# Editing a nanobody against a putative metal-binding protein from Chamaesiphon

The target was a putative metal-binding protein from Chamaesiphon, or possibly one domain of it. The site lay mostly on helices, with some neighboring loops, and mixed small nonpolar side chains with charged ones. Every complex was modeled, and every binding outcome was predicted from those models rather than measured.

Target sequence: MNRHVLSVCTSCASAHRMKQAIHRSGGERLLAQLQTIDRAAPVEGLSIEPNQCLGACDRPCAIAFNAPGKYIYLFGDLPVDDEQLASTAAEVMKFASQYHAKSDGTISYLKCPELLKKRVVAKIPPL

Starting nanobody: EVQLVESGGGLVQAGGSLRLSCVASGIGASLDWMAWYRQPPGNERDWVATILKGLPLYADSVKGRFTVSRDNAKNTLYLQMNSLEPEDTATYYCWDYDDNIWGQGTLVTVSS

Residues are numbered sequentially along each chain, not by an antibody scheme. Each candidate carried one edit to the best design so far.

## CDR3 and CDR2 against the target helices

The first candidate carried Y97R in CDR3, where the tyrosine lay against target E91 and K94. It was a poorer predicted binder than the starting design. The arginine variant could not be placed reliably. A positive charge might have suited target E91, but proximity to K94 and the loss of the ring may have outweighed that.

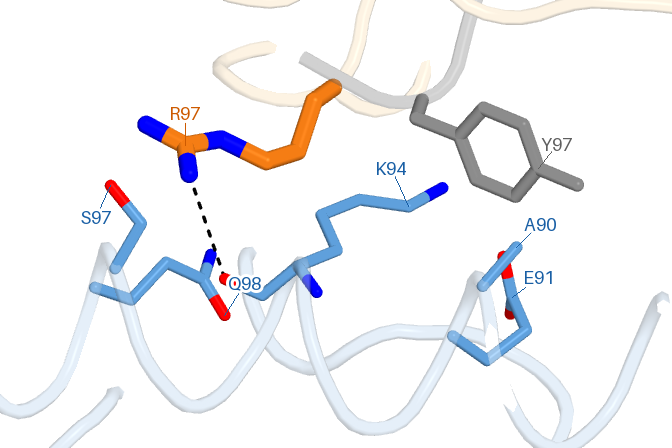
Y97R near target E91 and K94, with the old side chain in gray, the new one in orange and target residues in blue. Only one of the repeated predictions is pictured each time, with dashes for its possible hydrogen bonds; the description keeps to bonds found in a majority of the models.

In CDR2, L57E replaced a leucine that touched target I37 and A86. Computed binding went down, and the model gave no dependable binding position. A carboxylate would probably pay to shed water against these nonpolar residues and gain little in return.

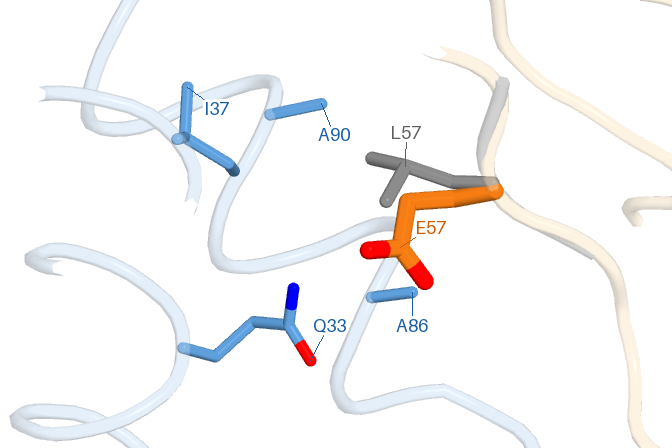
L57E laid onto the earlier design's pose, beside target I37 and A86.

## CDR3 and CDR1 around target K111 and K94

N100H changed a CDR3 asparagine that hydrogen-bonded to the backbone of target L110. This candidate was expected to be a stronger binder and became the best design so far. The histidine rested against target K111 and formed hydrogen bonds to that residue's backbone and to target E114. Its ring likely helped by adding a flat contact surface while still offering polar atoms.

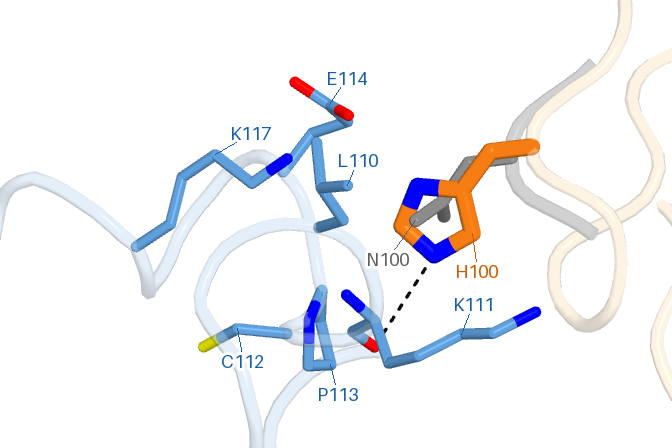
N100H with target L110, K111 and E114.

With H100 carried forward, W33Y replaced the CDR1 tryptophan that contacted target M93 and K94. Computed binding fell sharply, and the arrangement of the complex became uncertain. Tyrosine is also aromatic, but its smaller ring may have covered too little of the methionine and the hydrocarbon stem of the lysine.

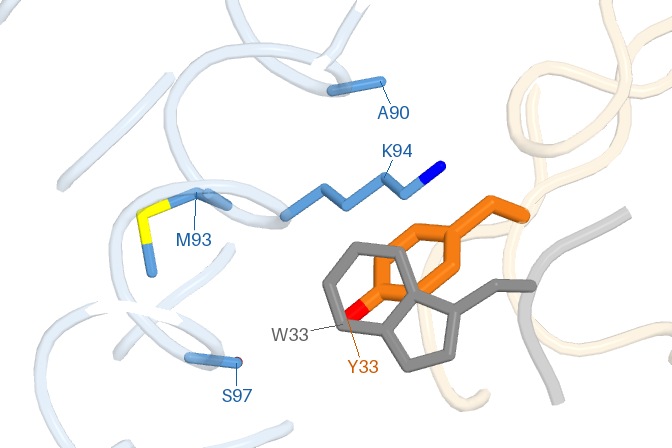
W33Y beside target M93 and K94.

D98E lengthened the CDR3 aspartate that formed a salt bridge with target K94. The result was a far poorer predicted binder, with no trustworthy model of its contacts. Since the charge was unchanged, the extra methylene may have upset the geometry of the salt bridge or the loop.

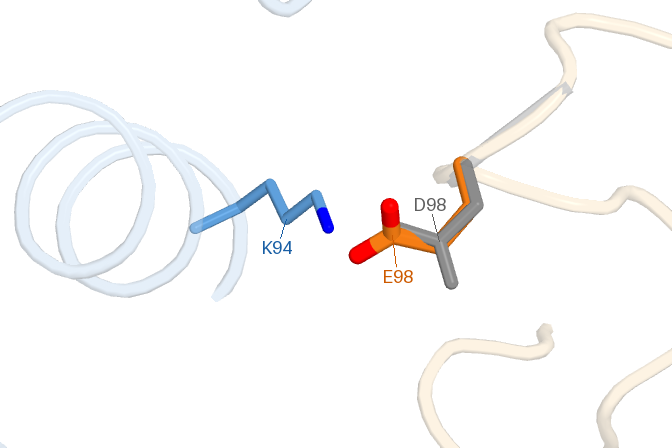
D98E overlaid on the earlier design's pose, with target K94.

Y97R was then tried on the H100 design, in which the tyrosine leaned on target K94. This candidate was expected to be a much weaker binder, and its placement was unresolved. Losses in both backgrounds suggested that an uncharged ring suited the lysine's surroundings better than another positive side chain.

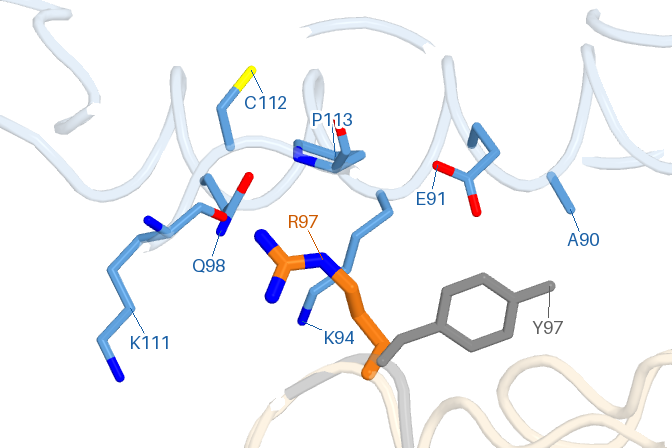
Y97R laid onto the earlier design's pose, near target E91, K94 and K111.

## CDR2 around target I37

L57R put a long, positive side chain in place of the leucine touching target I37. Computed binding dropped steeply, leaving no reliable complex to inspect. With glutamate also disfavored here, the position seemed poorly suited to charge of either sign.

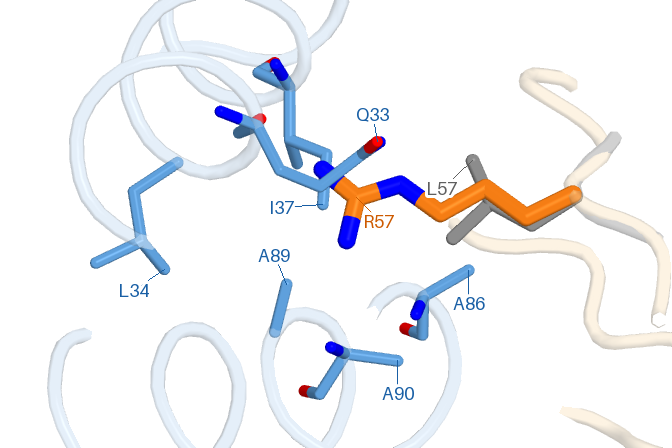
L57R superimposed on the earlier design's pose, with target Q33, I37 and A86.

Nearby, L55D replaced a leucine that sat against target I37 and A40. It made a much poorer predicted binder whose position on the target was unclear. Aspartate is shorter and strongly hydrated, so it probably gave up nonpolar contact while bringing a charge to a surface that could not pair with it.

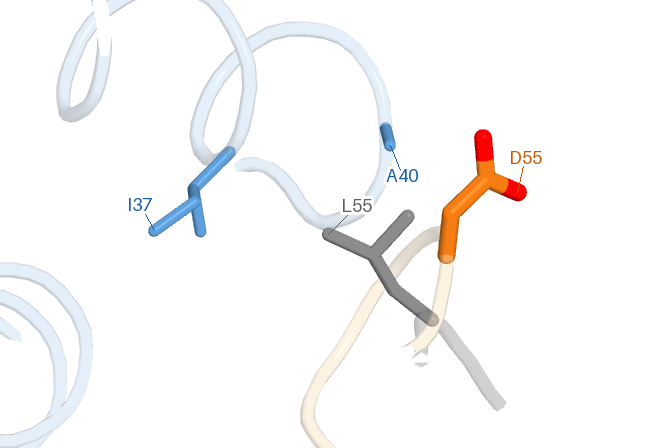
L55D laid onto the earlier design's pose, beside target I37 and A40.

L57F exchanged the leucine next to target I37 for an aromatic residue. The candidate was expected to bind far more weakly, and its contacts could not be established. Hydrophobicity alone appeared insufficient, perhaps because a broad, rigid ring did not fit where leucine had.

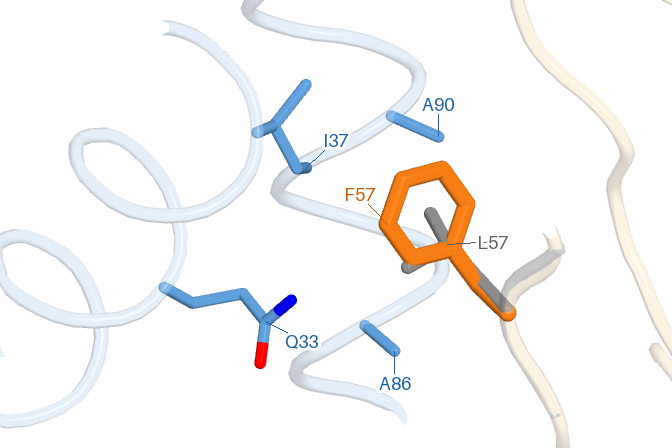
L57F overlaid on the earlier design's pose, among target Q33, I37, A86 and A90.

The next candidate, L57I, swapped the same leucine on target I37 for its isomer. Computed binding went down by a wide margin, and the model did not settle on a convincing complex. Isoleucine has the same size but branches closer to the backbone, which pointed to shape as a requirement at this position.

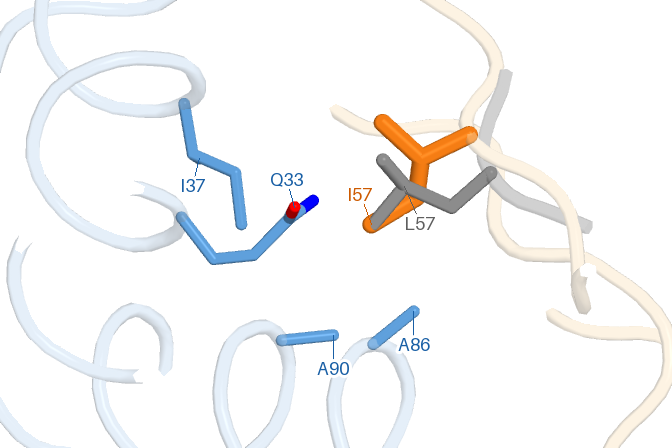
L57I with target Q33, I37, A86 and A90.

L52S shortened the CDR2 leucine that contacted target I37 and A90. This was a far poorer predicted binder, with an uncertain binding mode. A small, polar serine likely left that nonpolar patch incompletely covered.

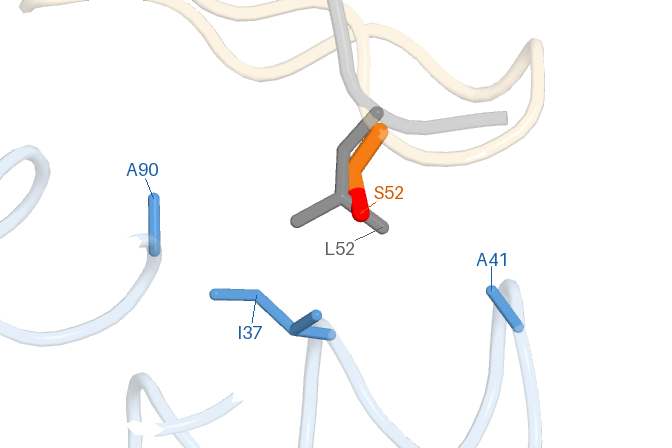
L52S near target I37, A41 and A90.

L52F enlarged the same leucine, again at its contact with target I37 and A90. Computed binding fell heavily here too, and no dependable placement emerged. Together with the serine result, this suggested a space suited to a medium-sized nonpolar side chain.

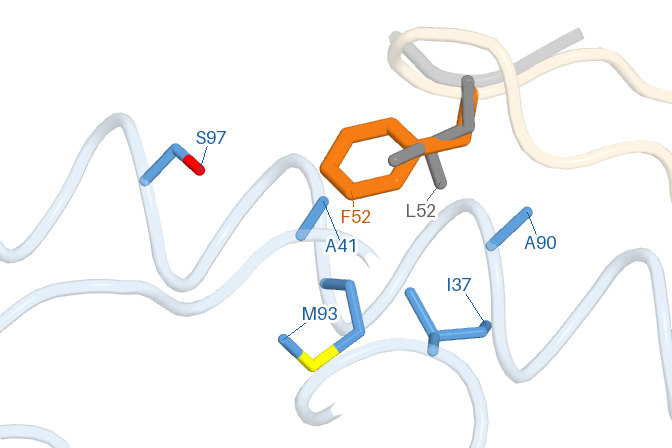
L52F near target I37, A90 and M93.

L57P introduced proline where the binder's leucine met target I37. A much weaker binder was expected, and the modeled contacts were too uncertain to interpret. Proline has less reach, lacks a backbone NH and restricts the chain, any of which could have disturbed the fit.

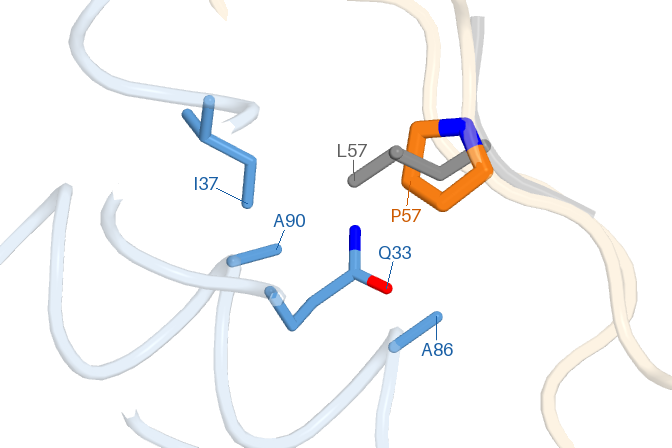
L57P laid onto the earlier design's pose, with target I37 and A86.

L57M replaced that leucine beside target I37 with a flexible, unbranched side chain of similar size. It was a much poorer predicted binder and could not be positioned with confidence. Methionine may have lacked the compact, forked tip that let leucine match this surface.

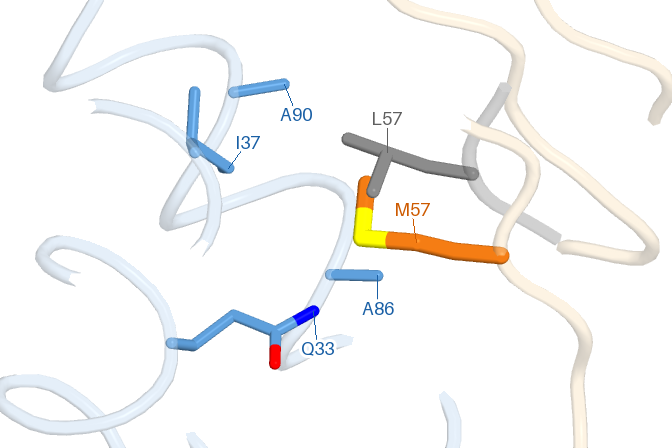
L57M among target Q33, I37, A86 and A90.

## CDR2 across target A41, I37 and A90

K53R changed the CDR2 lysine that touched target A41. Computed binding went up, and R53 joined H100 in the best design so far. The arginine kept the contact with target A41 and added hydrogen bonds to the backbone of target A41 and P42. Its guanidinium group probably reached the loop's carbonyls more readily than the amine of lysine, at no change in charge.

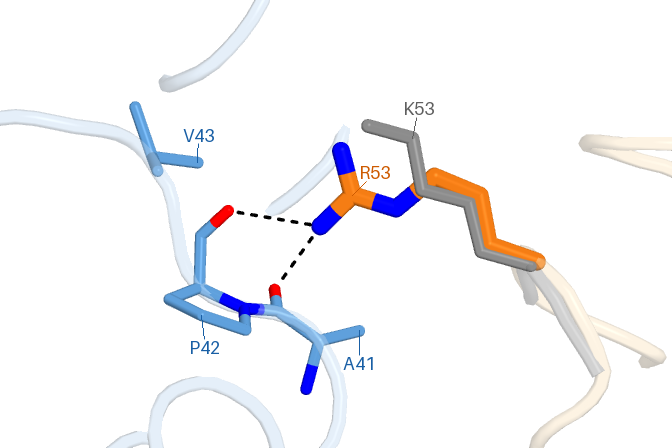
K53R with target A41, P42 and V43.

L57F was repeated with R53 present, the leucine still resting on target I37. Relative to that design, it was expected to be a far weaker binder, again without a reliable structure. The edit at binder position 53 had apparently done nothing to accommodate a ring here.

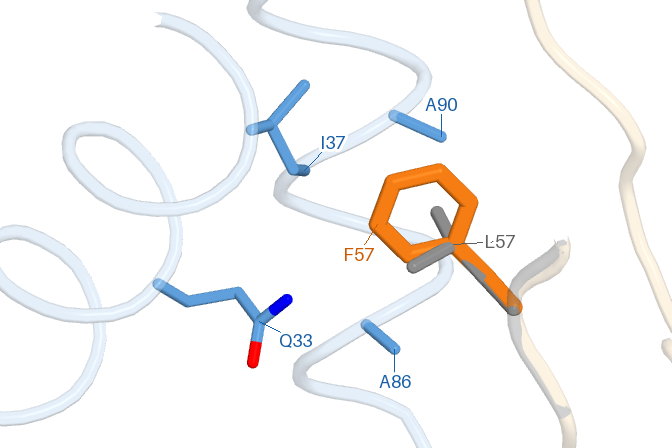
L57F superimposed on the earlier design's pose, beside target I37 and A86.

L52I moved the branch point of the leucine lying against target I37 and A90. This candidate was a better predicted binder, and the edit was kept. Isoleucine touched the same target residues, but contacts shifted elsewhere. Binder W33 now met target A90, binder L57 met target A86, and binder A59 met target E83. Meanwhile, binder R53 lost its hydrogen bond to target P42, and target E114 lost both its contact with binder W95 and its hydrogen bond with binder H100. The nanobody may have settled more favorably against the helices, although the contacts alone did not explain the net gain.

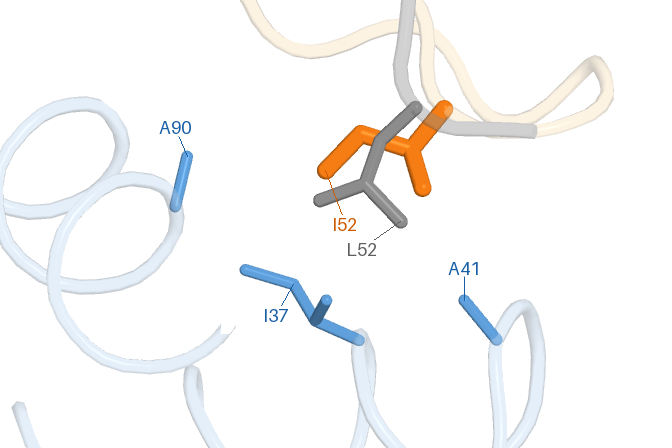
L52I near target I37, A41 and A90.

## The whole interface

The best design overall combined L52I, K53R and N100H. It was a far better predicted binder than the starting nanobody, and its interface was modeled with confidence.

Final nanobody: EVQLVESGGGLVQAGGSLRLSCVASGIGASLDWMAWYRQPPGNERDWVATIIRGLPLYADSVKGRFTVSRDNAKNTLYLQMNSLEPEDTATYYCWDYDDHIWGQGTLVTVSS

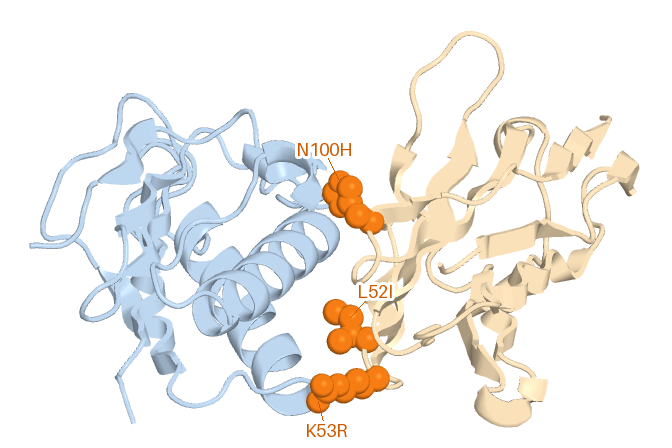
The whole final complex, with the target in pale blue, the binder in pale orange and the side chains changed by L52I, K53R and N100H as orange spheres.

The predictions favored closely fitted aliphatic side chains around target I37, supplied by binder I52, L55 and L57. The preferred shape depended on the position: changing leucine to isoleucine raised computed binding at 52 and sharply lowered it at 57, where leucine outperformed every replacement tried. Around target K94, the models favored the large ring of binder W33, the uncharged ring of Y97 and the short acid of D98. Binder W47 also lay against target A86 and S87, and binder residues 59 to 61 met the target loop at D82 and E83, but no edit tested their importance.

Near the target's other loops, the predictions favored side chains able both to rest on the surface and to hydrogen-bond to backbone: arginine at binder position 53 and histidine at 100. Their exact hydrogen bonds varied between models. In the final complex, R53 simply touched target A41, while H100 lay against target K111 and bonded to the backbone of target L110.

On this evidence, the binder edits to avoid were an acid at 55, any charge or change of shape at 57, a small polar or bulky aromatic residue at 52, a smaller ring at 33, arginine at 97 and a longer acid at 98.